Designing a nanobody against leucyl/phenylalanyl-tRNA--protein transferase

Target, the bacterial transferase: MTIYKLDERIAFPYPEYAEEDGLLAVGGDLSMDRLLLAYENGIFPWYNEGEEILWWCPKERYIIRPDKVHISKTMKRIINSGEFKVTFNNDFYGVITSCKEIRENEEGTWITDDMRNAYLNLFNNGYASSVEVYKDEELVGGIYGVKIGKCFFGESMFSRVSNGSKMALIALCEKLEEEDFKFLDCQFHTEHLESMGGESINWNEFTGMLKY

Starting nanobody: EVQLLESGGGEVQPGGSLRLSCAASGFTVDRYLMSWYRQAPGKQREWVSTITSRGVTFYAESVKGRFTISRDNAKNTLYLQMSSLRAEDTAVYYCAKLNPGSDSEEIIGRPSDYWGQGTLVTVKP

Structure prediction before any mutation:
Amino acid sequence: MTIYKLDERIAFPYPEYAEEDGLLAVGGDLSMDRLLLAYENGIFPWYNEGEEILWWCPKERYIIRPDKVHISKTMKRIINSGEFKVTFNNDFYGVITSCKEIRENEEGTWITDDMRNAYLNLFNNGYASSVEVYKDEELVGGIYGVKIGKCFFGESMFSRVSNGSKMALIALCEKLEEEDFKFLDCQFHTEHLESMGGESINWNEFTGMLKY
Amino acid sequence: EVQLLESGGGEVQPGGSLRLSCAASGFTVDRYLMSWYRQAPGKQREWVSTITSRGVTFYAESVKGRFTISRDNAKNTLYLQMSSLRAEDTAVYYCAKLNPGSDSEEIIGRPSDYWGQGTLVTVKP
């Protein structure tokens, strides 16, 4: 099969048909019903402004198990210092907008206005969550993602000061552990996520965890 | 190390044609999503065309029917054949390779792009 072009029906090809780079399908829309179906099957959108919507499902999946997040001695001191204040779902728009702004300078604009609007809609309907990190009442870090059942799909994080995004990630994992979430999905491997306690799992294991 | 080297830019009259090349090293062009972008003076970067690892092609509406993306796997090279060129096509053209994982501590593992240095295309008024 060359590649699946989506139409108006809320459907995806089997995730196993993804290409080696993880590309599964092209087109469709960013409607809530389609996004929810995508995440239920481990599929996520990523595309640059002006492109067709691209849908991804990597053959290797990178996750953090909430109880396995790495907290260094330095981060333990920072957490205990009270330097940062952490909230949940207090400013989802501020978090996703900050992620968008940082990307515009480094990697282009994959967090398009359409993506932001779609994920705000998920948030307003209870399917997305954010962590806010404040220092001196200024938003200096955060992370947001999509939650489906007991699976959390991390989307993006940002930091404006040293350790802002690490603080957000640790706080998210602590909350996910408290609520018995199976994993924080990080999609693709990075050295940073590895240093934070991430691990690769294969597709069959990942999809098995989704099927509760 | 991934490297992308664009060439083939130049000055051309309206209605003319150019073929841009992007010589790649450090990876094979048929294993990744590859794209062309352009940036006109004072404008934001604009997506032009994409070819998937399986050879499926997509185009921005502004270039559809005039530009053709292709690759030569033996030469490890991406191409953009441009025809019916217009003044608004004047820009620096960049090729880009998908990087499946970003290696930045501010990013959860999302794809990013490697860019080349670009090649200038100037369409005379």
């Amino acid at each position: 099969m060359t590649i699946y072009k989506l139409d108006e029906r809320i459907a995806f090809p089997y995730p196993e048909y993804a290409e080696e780079d993880g590309l599964l399908a092209v087109g469709g829309d960013l409607s809530m019903d389609r996004l929810l179906l995508a995440y239920e099957n481990g599929i996520f959108p990523w595309y640059n402004e002006g492109e067709e919507i691209l849908w991804w499902c990597p053959k290797e999946r990178y996750i953090i198990r909430p109880d396995k997040v790495h907290i260094s001695k330095t981060m333990k001191r920072i957490i205990n210092s009270g330097e940062f204040k952490v909230t949940f779902n207090n400013d989802f728009y501020g978090v996703i907008t900050s992620c968008k702004e940082i990307r515009e300078n480094e990697e282009g604009t994959w967090i398009t206005d359409d993506m932001r609007n779609a994920y705000l809609n998920l948030f307003n309907n209870g399917y997305a969550s954010s962590v806010e990190v404040y220092k001196d009442e200024e938003l200096v870090g955060g992370i947001y993602g999509v939650k489906i059942g007991k699976c959390f799909f991390g989307e993006s994080m940002f930091s404006r000061v040293s350790n802002g995004s690490k603080m957000a990630l640790i706080a998210l994992c602590e909350k996910l552990e408290e609520e018995d979430f199976k994993f924080l999905d990080c999609q693709f491997h990075t050295e940073h996520l590895e240093s934070m306690g991430g691990e690769s799992i294969n597709w069959n294991e990942f999809t098995g965890m989704l099927k509760y | 190390e991934v490297q992308l080297l664009e060439s083939g830019g130049g000055e051309v009259q309206p209605g003319g044609s150019l073929r841009l090349s992007c010589a790649a090293s450090g990876f094979t062009v048929d294993r990744y999503l590859m794209s062309w972008y352009r940036q006109a003076p004072g404008k934001q970067r604009e997506w032009v065309s994409t070819i998937t690892s399986r050879g499926v092609t997509f185009y921005a509406e502004s270039v559809k029917g005039r530009f053709t993306i292709s690759r030569d796997n033996a030469k490890n090279t991406l191409y953009l054949q441009m025809s019916s060129l217009r003044a608004e096509d004047t820009a620096v053209y960049y090729c880009a390779k998908l990087n499946p994982g970003s290696d930045s501590e501010e990013i959860i593992g999302r794809p990013s792009d490697y860019w080349g240095q670009g090649t200038l295309v100037t369409v005379k008024p």

The site had a pocket formed by target I143, G154, M157 and C186, next to an aromatic patch (F44, W46, W110, F188) and acidic E155. The binder's CDR3 covered both, while CDR2 lay near target E19. Residues are numbered sequentially along each chain, not by an antibody scheme. All structures and binding changes were computed, not measured in the lab. Each mutant was made from, and compared with, the best design so far, called the parent.

1. I108F replaced the binder's isoleucine in the pocket, against target I143, M157 and C186. The substitution was predicted to make a tighter binder and was kept. The ring retained those contacts and added target E155 and L184, probably filling the pocket more completely.

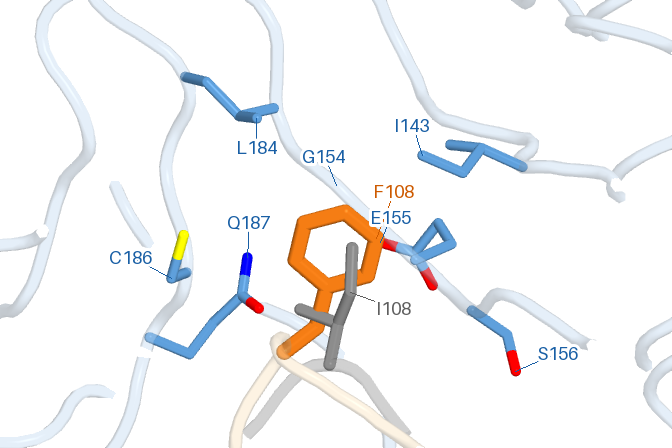
I108F near target I143, E155, L184 and C186, with the old side chain gray, the new one orange and target residues blue. In every panel, a dashed line is a polar contact in that particular model; the discussion ignores those that don't recur across predictions.

2. E106Y, F108N and R110F changed the binder's pocket residue and two side chains salt-bridged to the target, E106 to R103 and R110 to E155. With these introduced, predicted affinity fell sharply. No reliable pose emerged. Losing both charges and the pocket ring may have contributed, but their effects could not be separated.

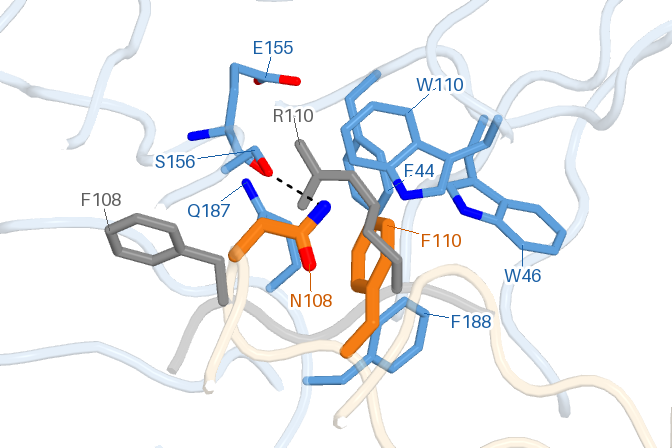
F108N and R110F with target F44, W46, W110 and E155.

3. F58R, G109Y and R110W came together. Binder F58 had touched target V26, G109 had hydrogen-bonded backbone to backbone with target C186, and R110 had lain in the aromatic patch. This mutant was modelled to bind far more weakly than the parent. Its placement was uncertain; two adjacent large rings may have crowded CDR3.

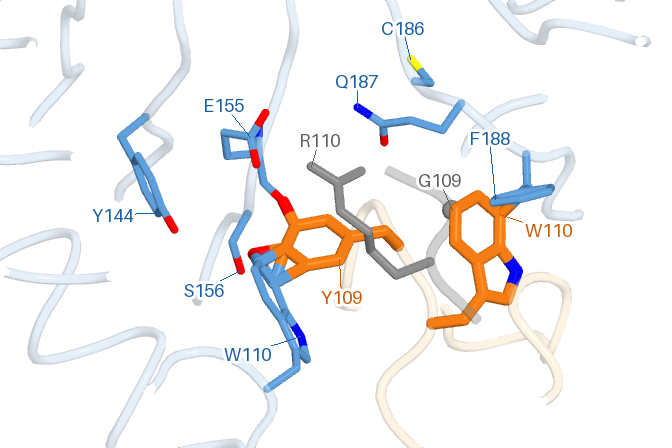
R110W and G109Y with target W110, E155, C186 and F188.

4. E106W alone removed the binder glutamate that paired with target R103 and hydrogen-bonded to S156 and the M157 backbone. The predicted interaction was much weaker than the parent's. No dependable complex was obtained, perhaps because a bulky indole did not fit this polar spot.

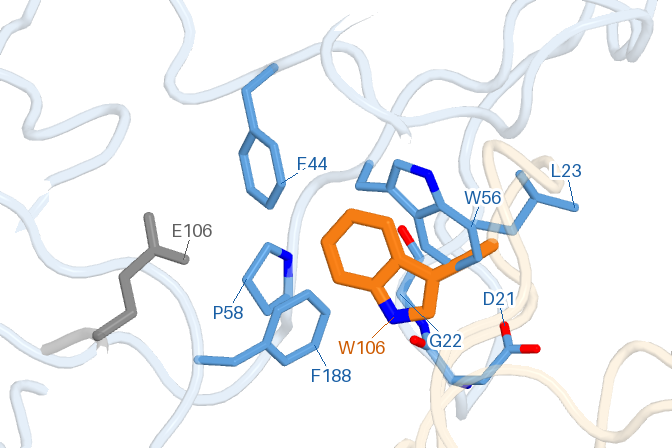
E106W laid onto the parent's pose, with target D21, F44, W56 and F188.

5. R54H and V56W altered two CDR2 residues resting on target Y4, while F108K replaced the ring in the pocket. Together they were expected to make a looser binder. The pose shifted: binder K108 paired with target E155 in the aromatic patch, and binder I107 took over contacts with target I143 and G154. This suggested that the pocket preferred a nonpolar occupant, although the CDR2 changes may also have mattered.

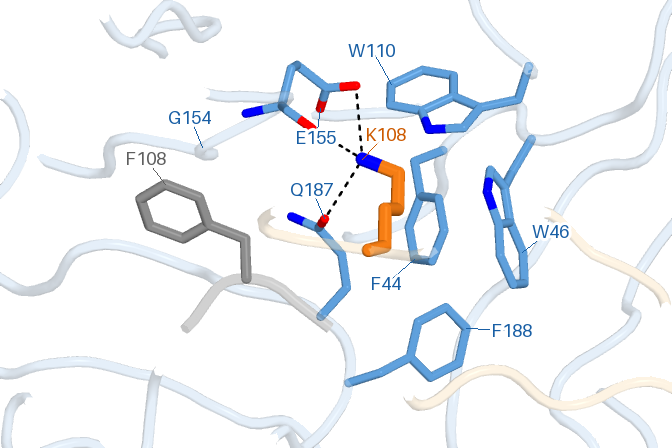
F108K with target W46, W110, E155 and Q187, the parent laid onto the new pose.

6. S53F, R54H and F58Y all lay in CDR2, where S53 and R54 had contacted target E19, and F58 target V26. Computed affinity dropped steeply. The binder could not be placed with confidence, so no contacts were available to explain the loss.

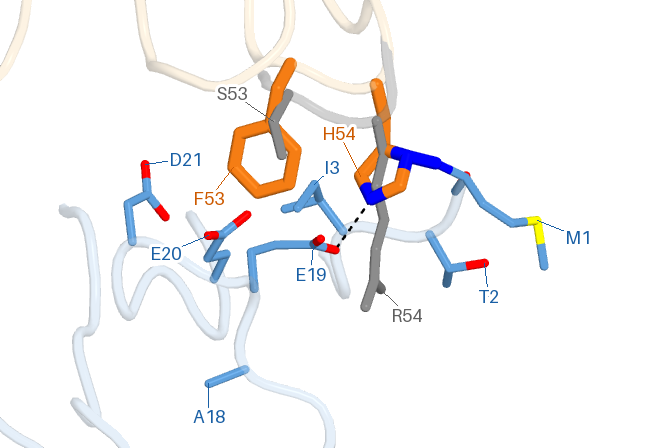
R54H and S53F with target I3, E19, E20 and D21.

7. T52I, L98F and P111L were combined. Binder T52 had hydrogen-bonded to target E19, while L98 and P111 had rested against target W46 and W56. This mutant was predicted to bind far more weakly. Binder F98 added contacts, but I52 lost its hydrogen bond, and L111 lost both the aromatic packing and a backbone bond to target W46. These losses plausibly outweighed the gain.

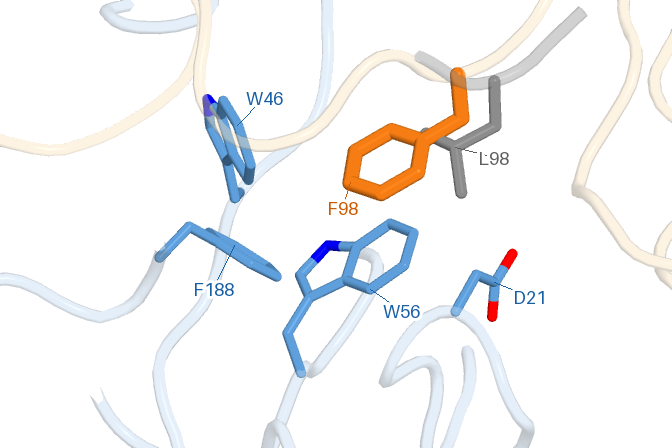
L98F with target D21, W46, W56 and F188.

8. R110K shortened the binder's cation in the aromatic patch, which had bonded to target E155 and Q187. Carrying it, the binder formed a stronger modelled interaction and became the parent. Lysine kept both bonds and still lay against target W46 and W110, while binder G109 gained a backbone hydrogen bond to target F188. The slimmer side chain may have let the loop seat better.

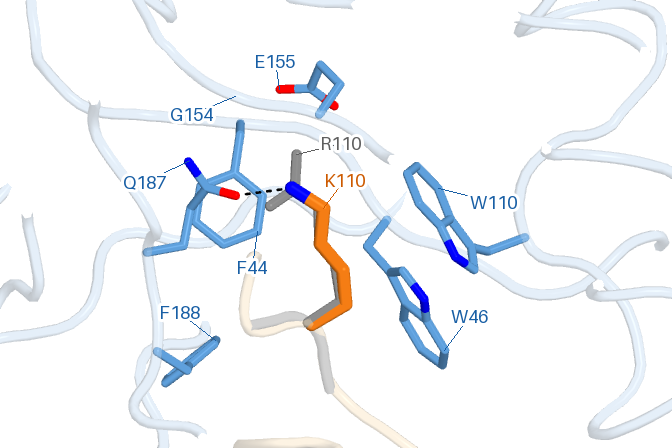
R110K with target W46, W110, E155 and Q187.

9. F108T put a small polar residue where the binder's ring had spanned the pocket from target I143 to L184. The prediction was a looser binder. Threonine no longer reached target I143, M157 or L184, and binder I107 picked up the I143 contact. The pocket was probably left underfilled.

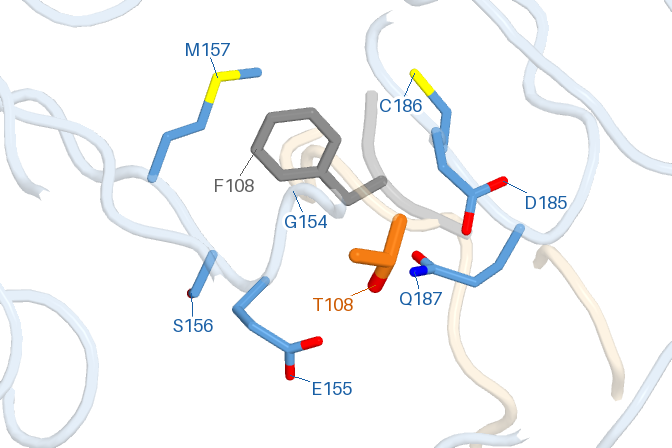
F108T with target G154, E155, C186 and Q187.

10. S53I and R54G changed two binder residues bonded to target E19, and I107Y changed one nestled against target M157, L169, H192 and L193. Predicted affinity rose, and all three were carried forward. Binder I53 met target D21 and G54 kept a backbone bond to E19, whereas binder Y107 only grazed the target. The contacts did not clearly explain the gain.

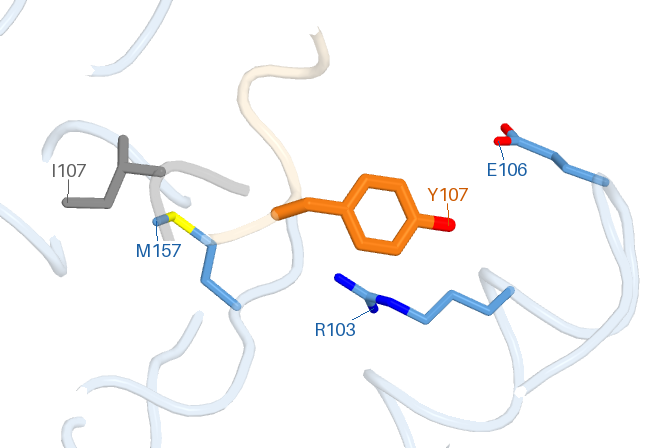
I107Y with target R103, E106 and M157, the parent laid onto the new pose.

11. P111I replaced the binder proline that sat against target W46, W56 and F188 and hydrogen-bonded through its backbone to W46. This mutant was computed to bind much more weakly than the parent. Isoleucine touched the same rings, but the hydrogen bond vanished and binder K110 lost contact with target W46. Proline's rigid backbone therefore seemed to supply something that hydrophobicity alone could not.

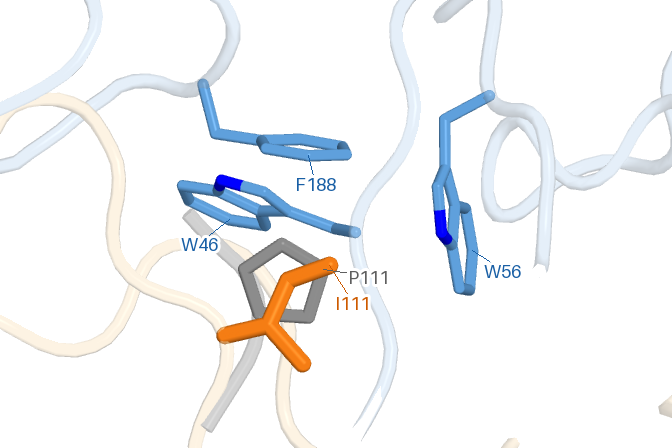
P111I with target W46, W56 and F188.

12. P100M, S104R and G109L altered CDR3. P100 had touched target F188, S104 had no lasting partner, and G109 had paired with the backbone of target C186 and F188. The expected interaction was far weaker than the parent's, and no trustworthy pose was found. A side chain at 109 may have disrupted the backbone pairing, though it was not tested alone.

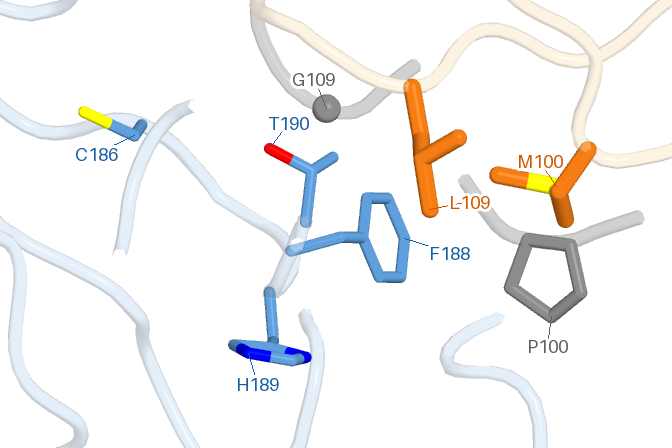
G109L and P100M with target C186, F188, H189 and T190.

13. T52D and G54N changed binder residues hydrogen-bonded to target E19, and E106A trimmed one that by now only brushed target R103, S156 and M157. The set was predicted to make a much looser binder. Binder N54 and A106 both made hydrogen bonds, but D52 put a negative charge beside target E19, and binder R31 lost its salt bridge to target E20. Repulsion was one plausible cause.

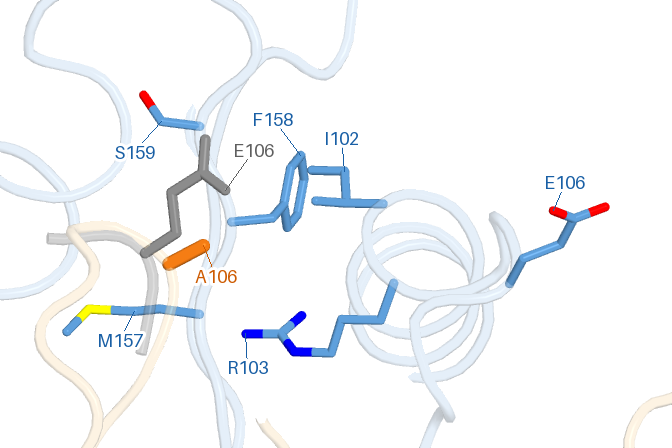
E106A with target R103, M157 and F158.

14. S35K, P100L and E105P came together. Binder S35 had lightly touched target E51, P100 had leaned on target F188, and E105 had lacked a steady contact. Modelled affinity rose, and this mutant became the parent. K35 formed a salt bridge with target E51, L100 reached target D21 as well as F188, and P105 met target H192. Any of these could have helped.

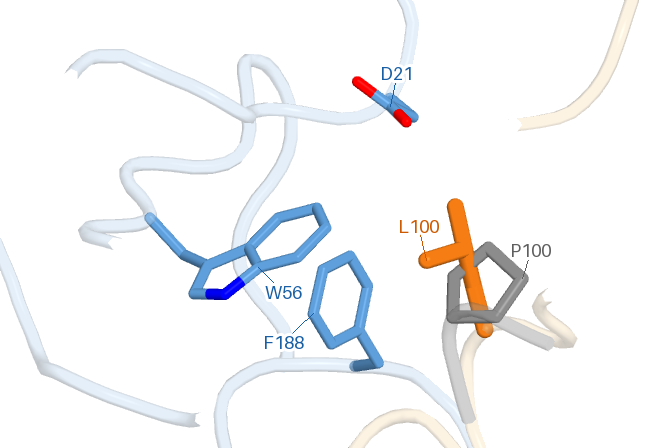
P100L with target D21, W56 and F188.

15. R31K, V56L and G109R replaced binder residues that contacted, respectively, target E20, I3 and the backbone of C186 and F188. This mutant was predicted to bind far more weakly. The first two positions kept their partners. Binder R109 gave up the backbone bonds and engaged target E155 and Q187, while binder K110 lost target W46 and W110, suggesting that the two cations competed for one site.

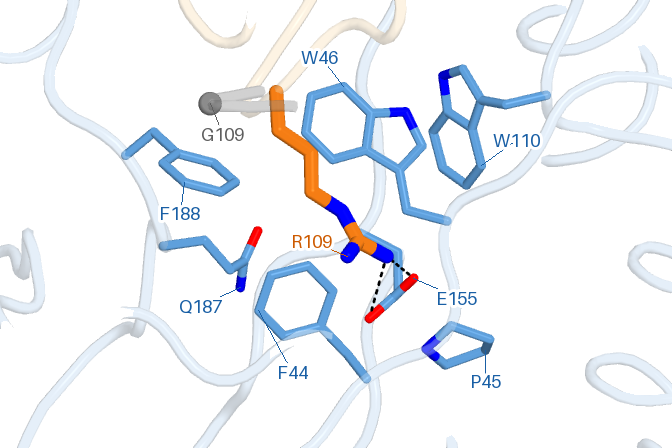
G109R with target F44, E155, Q187 and F188.

16. K110W replaced the binder lysine that lay against the aromatic patch and bonded to target E155 and Q187. The computed interaction was weaker than the parent's. The new tryptophan packed into the patch and bonded to the E155 backbone, but the salt bridge was gone, as was binder P111's bond to target W46. Aromatic packing apparently did not make up for these losses.

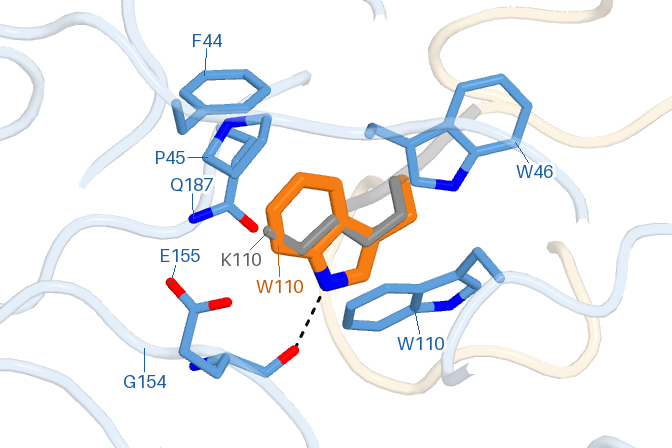
Binder K110W with target F44, W46, W110 and E155.

The best design was mutant 14, which carried S35K, S53I, R54G, P100L, E105P, I107Y, I108F and R110K. It was predicted to bind far better than the starting nanobody, with a confidently modelled interface.

Final nanobody: EVQLLESGGGEVQPGGSLRLSCAASGFTVDRYLMKWYRQAPGKQREWVSTITIGGVTFYAESVKGRFTISRDNAKNTLYLQMSSLRAEDTAVYYCAKLNLGSDSPEYFGKPSDYWGQGTLVTVKP

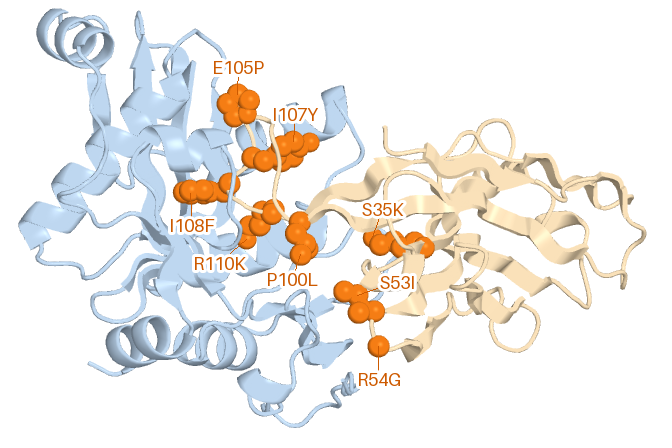
The whole final complex, with the target pale blue, the binder pale orange and side chains that differ from the start as orange spheres.

Overall, the predictions favored an interface carried by binder positions 108 to 111. They called for a large nonpolar phenylalanine at 108 in the pocket, glycine at 109 for backbone pairing, lysine at 110 between target E155 and the aromatic rings, and proline at 111 against target W46. Support for glycine came only from combined substitutions. The same was true of lysine at 35 near target E51, leucine at 100 and proline at 105, and of the binder trio I53, G54 and Y107.

The predictions disfavored small polar or charged residues at 108, tryptophan at 106 or 110, and branched aliphatic residues at 111. With less certainty, they also argued against bulky side chains at 109 and an acidic residue facing target E19.